# A minibinder against ureidoglycolate hydrolase

The binder covers a largely nonpolar patch of proline, phenylalanine and methionine on ureidoglycolate hydrolase from Alphaproteobacteria, where helical turns and a loop lie beside arginine-bearing strands.

Target sequence: MISPVLLTPATFAPFGRVLQPGLGAVKRIRDGAVRLSQNPDFLDRDADAVDLALDFYDVAPHGAQLDAVQAERHPHSAQLFVPLAEARYLVVVWPMHPDAHARAFVGGPGQAVIYKPGIWHHGIVAIERQTPFASLLWRTRTGNDTEFFALPKPVVIDLEGPVQ

Starting binder sequence: MTLYEIVSGTKEQRKKFKAVISELIENYPNLNEREKQILLEFLDEILDYRTKEAAKFFLDSLAIYMPEYDEEKVIELYERYGQ

Predicted starting complex, target first:
């Protein structure tokens, strides 16, 4: 059973990025009324991924644990998830291949997460309650946007324990 | 020589590489304990998978936390170890 850690820019960096208010090029505008956190060029893609898609996920919560049985990846594009509610969510990623040890992170309100192109991951998981997300992904016109890998044994991730 | 050639090489080459890079990671002045753990775990994992993709993932990860250590520098350290 894997105990997740907190989602932070530094610990997630091998897999992608964390974007949140206060990160990036930060400045005050409109006479100090607005703090703007700018992050240009955040969604990498290759030449085959030409159509930017904005999707909305409405994700049912899991119970005390996730039993991950499948990994997926998007070889042509990074993928962004932005939580649209004040709720915690789970990110599960694998370095190199899903035979490696999975890493699990708990994200919170205001934290957007980006997977680098080609990073193996589990679909986004809601923890406490049904949670909406916005997602951005560059899509190919051939429909080869997602590769799947069936895990030979379930990877079990604790959703009730303390987060480090 | 490439990192892939070392990780896909002999048991002695892999053992030497692990020793060299573990010491580098342990003594790098600007890593916190979690960052050290991340890199040490990846080091063990690339020595199990021994693929070009694993080697690239490790080099990319190393460059995030230790930016002066590109592939040439890593190989230079490996070749000098024990001499």
């Amino acid at each position: 059973m894997i105990s997740p850690v907190l989602l932070t820019p530094a610990t997630f960096a091998p897999f992608g990025r964390v974007l949140q208010p206060g990160l990036g090029a930060v400045k005050r505008i409109r006479d100090g009324a607005v703090r703007l956190s700018q992050n240009p060029d955040f969604l990498d893609r290759d030449a085959d991924a030409v159509d930017l898609a904005l999707d909305f996920y409405d994700v049912a919560p899991h119970g005390a644990q996730l039993d991950a049985v499948q990994a997926e990846r998007h070889p042509h594009s990074a993928q962004l998830f932005v939580p649209l509610a004040e709720a915690r969510y789970l990110v599960v990623v694998w370095p190199m291949h899903p035979d490696a040890h999975a890493r699990a992170f708990v994200g919170g309100p205001g934290q957007a997460v980006i997977y680098k192109p080609g990073i193996w991951h589990h679909g986004i998981v809601a923890i406490e309650r049904q949670t909406p997300f916005a997602s951005l992904l560059w899509r190919t016109r051939t429909g080869n946007d997602t590769e799947f890998f069936a895990l030979p044994k379930p990877v079990v991730i604790d959703l009730e324990g303390p987060v480090q | 020589m490439t990192l892939y050639e070392i990780v896909s090489g002999t048991k002695e080459q892999r053992k030497k590489f692990k020793a060299v890079i573990s010491e580098l990671i342990e003594n790098y002045p600007n890593l916190n304990e979690r960052e050290k753990q991340i890199l040490l775990e990846f080091l063990d994992e690339i020595l199990d998978y021994r693929t070009k993709e694993a080697a690239k993932f490790f080099l990319d990860s190393l460059a995030i936390y230790m930016p002066e250590y590109d592939e040439e520098k890593v190989i230079e350290l490996y070749e000098r170890y024990g001499q």

All structures and changes in binding here are predictions rather than measurements. Replacements are always in the binder, which meets the target through helices 3 and 4. Each variant is compared with its parent, the best design so far, and is carried forward only if it outperforms it.

## The nonpolar patch and the target's Arg103

What follows from p.Phe42Ala and p.Tyr65Glu, when Phe42 contacts the target's Pro14, Phe15, Pro95 and Arg103, and Tyr65 touches its Pro14 and hydrogen-bonds to its Ala10 backbone? The variant greatly underperforms in silico, with no reliable binding position. One or both aromatic rings probably anchor the binder.

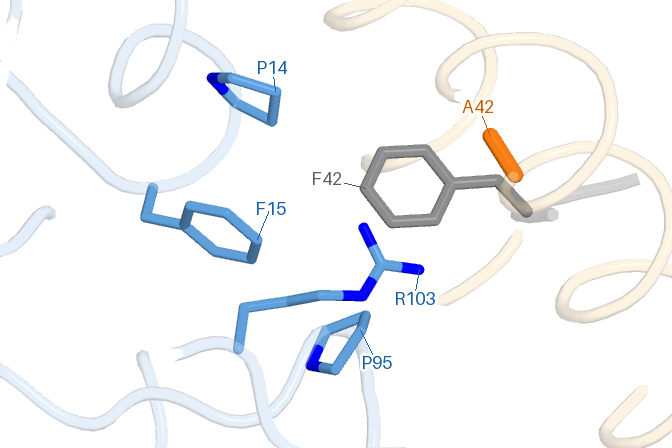
Here p.Phe42Ala is shown with the old side chain gray, the new orange, and target Pro14, Phe15, Pro95 and Arg103 blue. Only one of the repeated predictions is pictured each time, with dashes for its possible hydrogen bonds; the discussion ignores those that don't recur across predictions.

How do p.Glu45Ile and p.Ile64Lys fare, given that Glu45 forms a salt bridge with target Arg103 and Ile64 rests against target Ala13? They underperform badly in silico, leaving the complex uncertain. Losing a charge pair and placing lysine against a methyl group could each contribute.

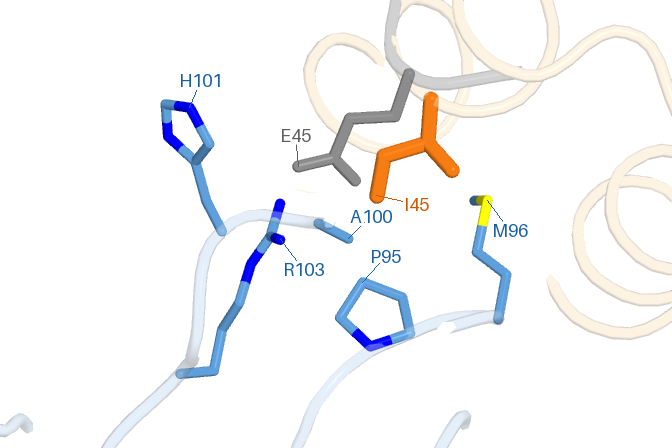
Overlaid on the parent's pose, p.Glu45Ile appears near target Met96 and Arg103.

What about p.Glu35Ser and p.Phe57Gln, where Glu35 grazes target Ala10 and Phe57 lies against target Phe15, Pro95 and Met96? In silico the pair underperforms by a wide margin and finds no dependable placement. Polar glutamine probably suits this greasy patch poorly, though its effect is not isolated.

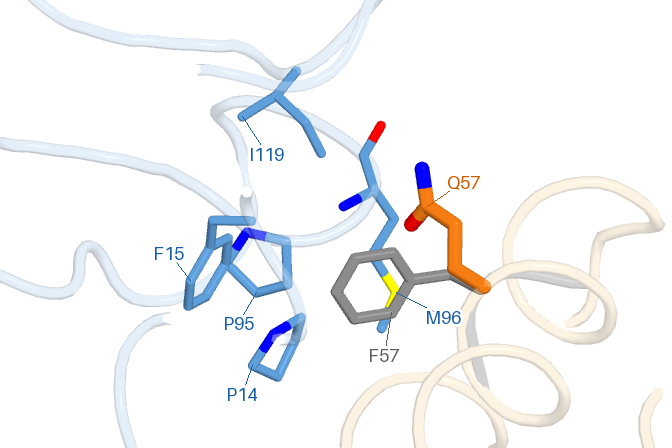
On the parent's pose, p.Phe57Gln is drawn with target Phe15, Pro95 and Met96.

What happens when p.Glu45Asp shortens the partner of target Arg103 and p.Tyr65Asn replaces the ring beside target Ala10 and Pro14? The variant underperforms severely in silico, and no convincing complex emerges. Asparagine can form hydrogen bonds but probably lacks tyrosine's reach and surface.

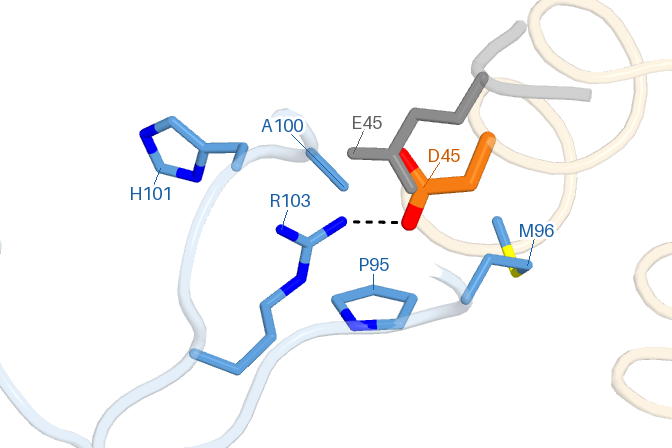
Target Met96, Ala100 and Arg103 surround p.Glu45Asp.

And if p.Glu45Asp, at that salt bridge, instead accompanies p.Ser61Thr, where serine skims target Pro14? This variant underperforms in silico. Asp45 keeps the bridge and Thr61 the faint touch, so the contacts do not explain the decline. The previous, larger loss suggests that binder Tyr65 matters.

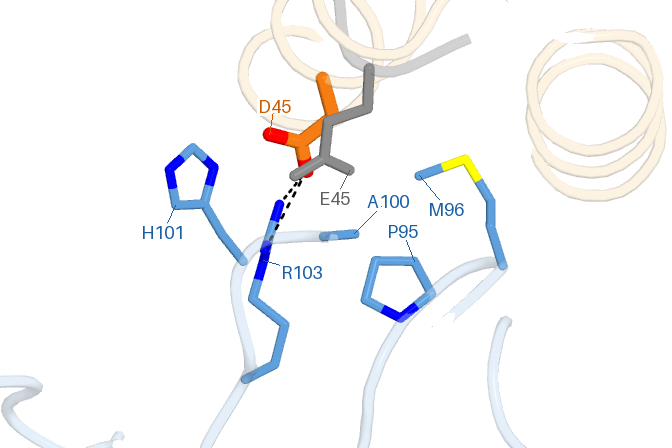
The p.Glu45Asp site is shown with target His101 and Arg103.

## Around the target's Met96 loop

What do p.Ile46Leu and p.Arg80Lys do, with Ile46 against target Met96 and Arg80, on helix 5, lacking lasting target contact? Together they outperform the parent in silico and are carried forward. Leu46 still meets Met96, binder Glu53 gains a salt bridge to target Arg73, and binder Phe57 reaches target Ile119. Binder Phe42 and Tyr49 lose touch with target Arg103 and Met96, respectively. Leucine's different branching may let the helices settle better, but neither replacement is tested alone.

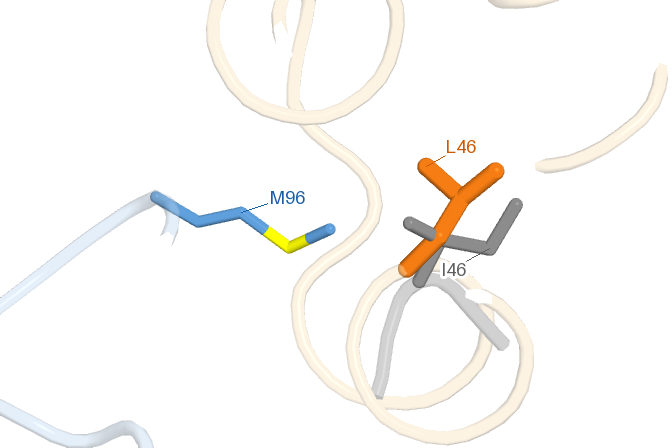
Target Met96 is drawn beside p.Ile46Leu.

How does this parent respond to p.Phe42Ser and p.Phe57His, when both rings cover target Pro14, Phe15 and Pro95, and Phe57 also meets target Met96 and Ile119? The result underperforms heavily in silico and cannot be placed with confidence. Smaller, more polar side chains probably leave the hydrophobic center poorly covered.

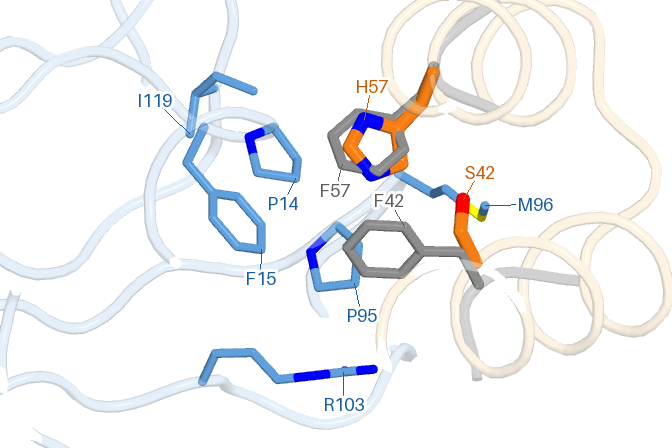
Superimposed on the parent's pose, p.Phe42Ser and p.Phe57His appear with target Pro14, Phe15 and Pro95.

What comes of p.Phe42Ala, at the same patch, plus p.Glu45Phe, where glutamate touches target Met96 and pairs with target Arg103? The variant greatly underperforms in silico, without a settled binding position. A ring one helical turn away apparently cannot make up for the original ring and charge.

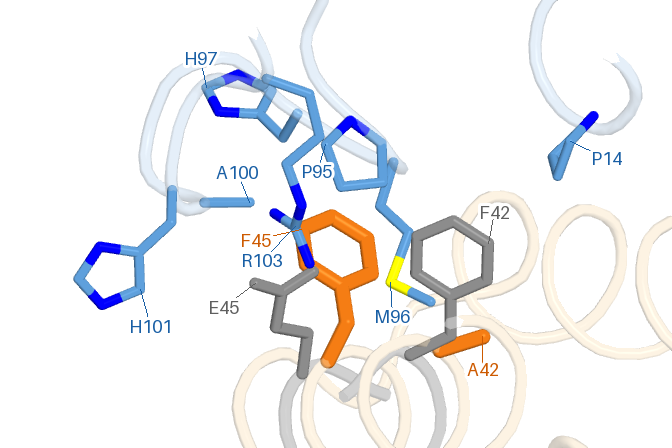
Target Pro14, Pro95 and Arg103 frame p.Phe42Ala and p.Glu45Phe, laid onto the parent's pose.

## The edges at the target's Thr11 and Asp99

Where do p.Ile38Thr and p.Tyr49Gln lead, given that Ile38 contacts target Thr11 and Tyr49 target Asp99? They underperform in silico. Thr38 and binder Arg34 both lose Thr11, while Gln49 meets target Met96 and His97, and binder Glu45 gains target Ala100. The new loop contacts seem not to repay what is lost.

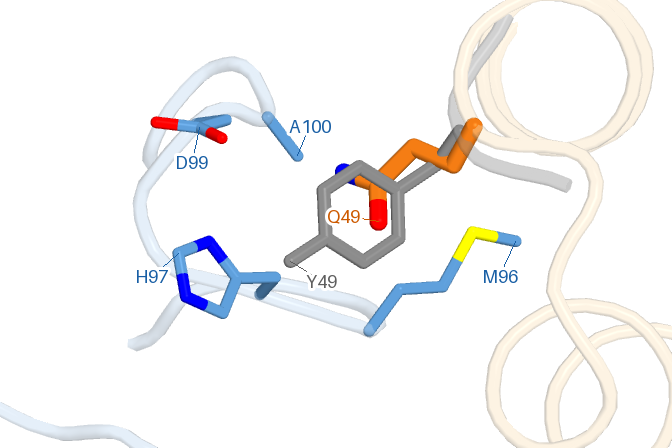
Target Met96, His97 and Asp99 accompany p.Tyr49Gln.

What is the effect of p.Leu24Ala, on helix 2 without persistent target contact, and p.Arg34Gln, where arginine leans on target Thr11? The variant outperforms in silico and becomes the parent. Gln34 retains Thr11, and binder Phe42 regains target Arg103. A positive charge seems unnecessary at position 34, though the gain cannot be assigned to either replacement.

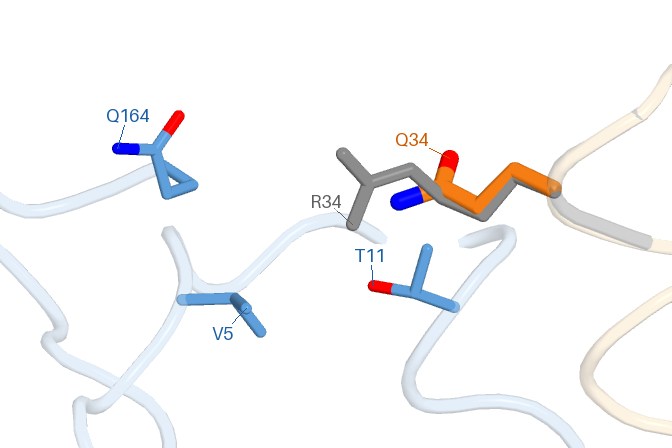
The view shows p.Arg34Gln with target Val5, Thr11 and Gln164.

## From the target's Arg73 across the central patch

How do p.Glu53Asp and p.Ser61Gly perform on helix 4, where Glu53 pairs with target Arg73 and Ser61 brushes target Pro14? In silico they underperform sharply. Asp53 scarcely reaches Arg73, and Gly61 makes no lasting contact. Binder Gln34 and Ile38 lose target Thr11, and binder Phe42 loses target Arg103. Aspartate may be too short, and glycine may loosen the helix.

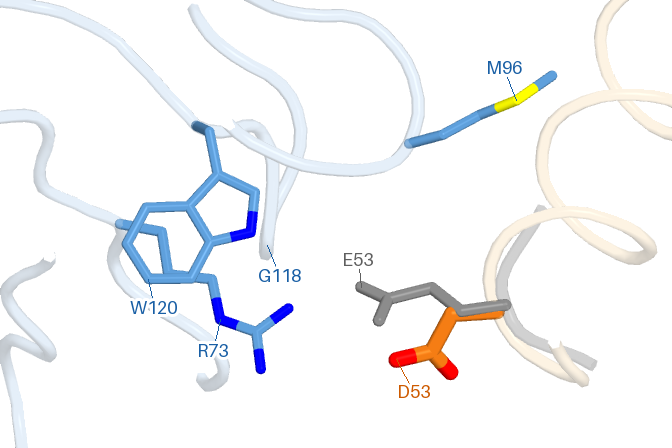
Target Arg73 and Met96 are shown around p.Glu53Asp.

What if p.Phe57Ser replaces the ring spanning the target's central patch, while p.Ser61Ala alters the light contact with target Pro14? The variant underperforms by a large margin in silico, with no trustworthy placement. As with glutamine and histidine at position 57, lost nonpolar surface is a likely cause.

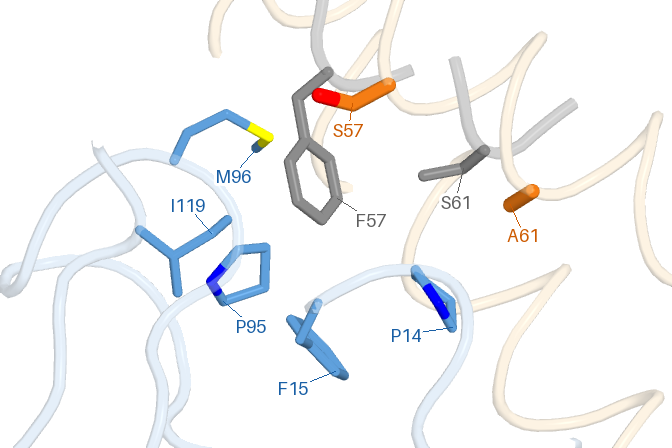
Both p.Phe57Ser and p.Ser61Ala appear with target Pro14, Phe15 and Met96.

What results from p.Glu45Val, at the contact with target Met96 and Arg103, and p.Phe58Ser, where phenylalanine only grazes Met96? This pair greatly underperforms in silico. Val45 touches target Met96 and Ala100 without a salt bridge, and Ser58 stays marginal. The binder also loses its packing against target Thr11 and Arg103. The missing charge probably matters, and Phe58 may support the binder's fold.

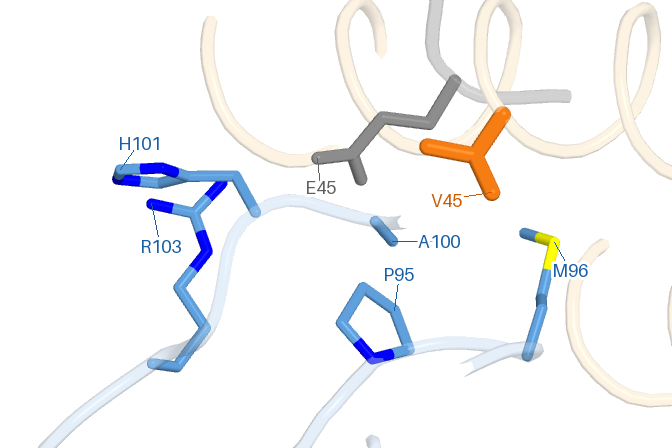
Target Met96, Ala100 and Arg103 neighbor p.Glu45Val.

How do p.Glu53Leu and p.Ser61Ile compare with the parent's salt bridge to target Arg73 and faint touch on target Pro14? They underperform severely in silico. Leu53 settles against target Met96 and Ile61 against Pro14, but binder Ile38, Leu46 and Tyr49 lose target Thr11, Met96 and His97, respectively. The new nonpolar contacts apparently cannot offset these losses and the missing bridge.

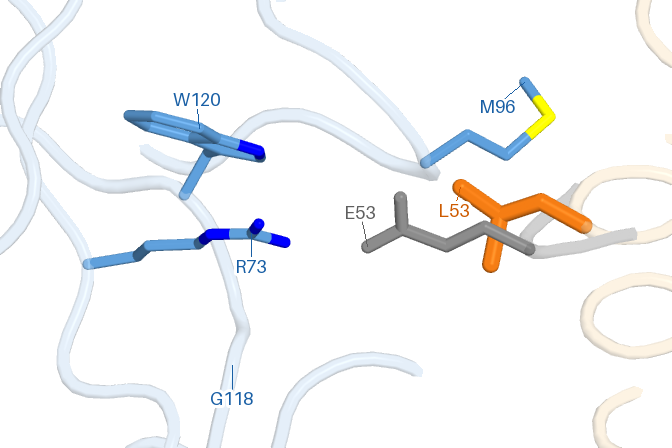
The p.Glu53Leu site appears with target Arg73, Met96 and Trp120.

What happens with p.Ser61Phe and p.Tyr65Asp, where both old residues border target Pro14 and tyrosine bonds to the target's Ala10 backbone? The variant underperforms heavily in silico, its binding position unresolved. Phenylalanine may crowd the interface, while aspartate probably cannot reproduce tyrosine's contacts.

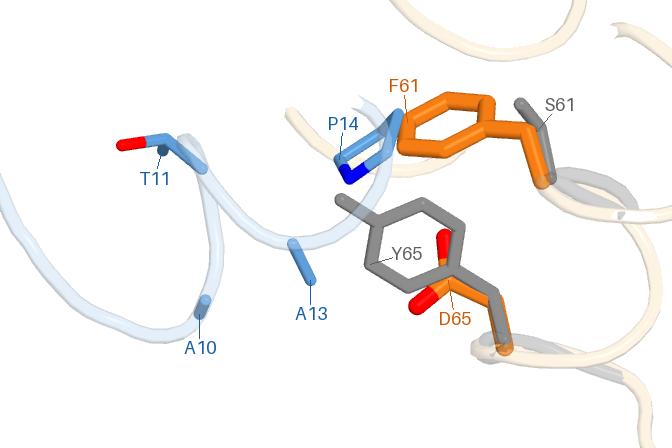
Laid onto the parent's pose, p.Ser61Phe and p.Tyr65Asp are shown with target Ala10 and Pro14.

What do p.Glu45Tyr and p.Leu46Ile bring, when both old residues contact target Met96 and glutamate also pairs with target Arg103? In silico the variant underperforms greatly. Tyr45 contacts target Met96, Ala100 and His101 and hydrogen-bonds to the His101 backbone. Ile46 hardly reaches Met96, and binder Phe42 loses Arg103. The added contacts seem a poor exchange for the salt bridge and leucine's fit.

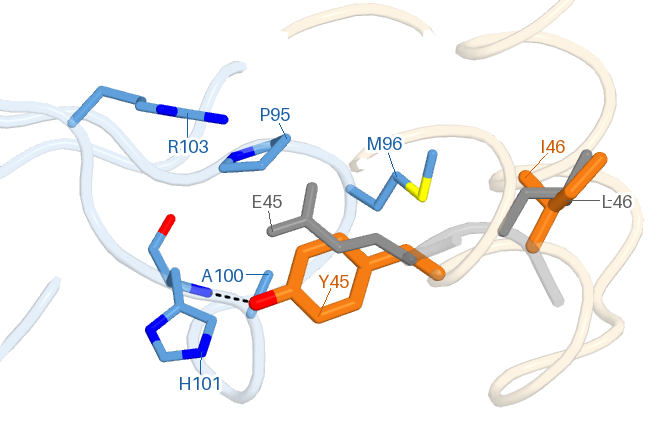
Target Met96, His101 and Arg103 are drawn with p.Glu45Tyr and p.Leu46Ile.

## The target's Ala10 and Thr11

How do p.Gln34Thr and p.Glu35Leu fare on helix 3, where Gln34 rests on target Thr11 and Glu35 skims target Ala10? They outperform the parent in silico and are kept. Leu35 now lies against Thr11, which Thr34 only brushes. Leucine may cover the target threonine's methyl group better, although the two effects are not separated.

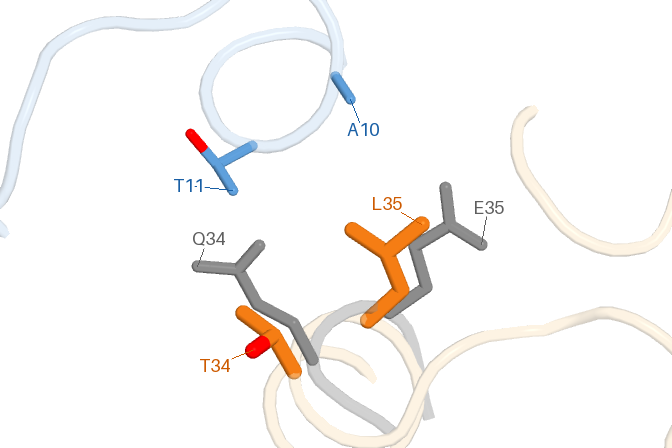
Target Ala10 and Thr11 appear beside p.Gln34Thr and p.Glu35Leu.

## The whole interface

This last variant is the best overall and far outperforms the start in silico. It carries p.Leu24Ala, p.Arg34Thr, p.Glu35Leu, p.Ile46Leu and p.Arg80Lys.

Final binder sequence: MTLYEIVSGTKEQRKKFKAVISEAIENYPNLNETLKQILLEFLDELLDYRTKEAAKFFLDSLAIYMPEYDEEKVIELYEKYGQ

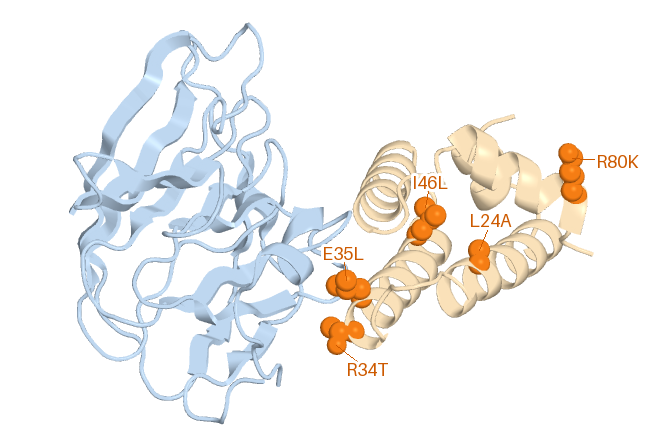
The final complex shows the target pale blue, the binder pale orange, and side chains that differ from the start as orange spheres.

The predictions favor an aromatic center, with binder Phe42 and Phe57 over target Pro14, Phe15 and Pro95, and binder Tyr65 reaching the target's Ala10 backbone. Around it they favor aliphatic side chains: binder Leu46 on target Met96, Leu35 and Ile38 on target Thr11, and Ile64 on target Ala13. Glutamates supply the charge pairs, with binder Glu41 and Glu45 facing target Arg103 and binder Glu53 facing target Arg73.

Because replacements come in pairs, these preferences are inferences. The predictions disfavor trading the central rings for small or polar residues, shortening or neutralizing the glutamates at binder positions 45 and 53, and giving up a salt bridge for extra nonpolar contact.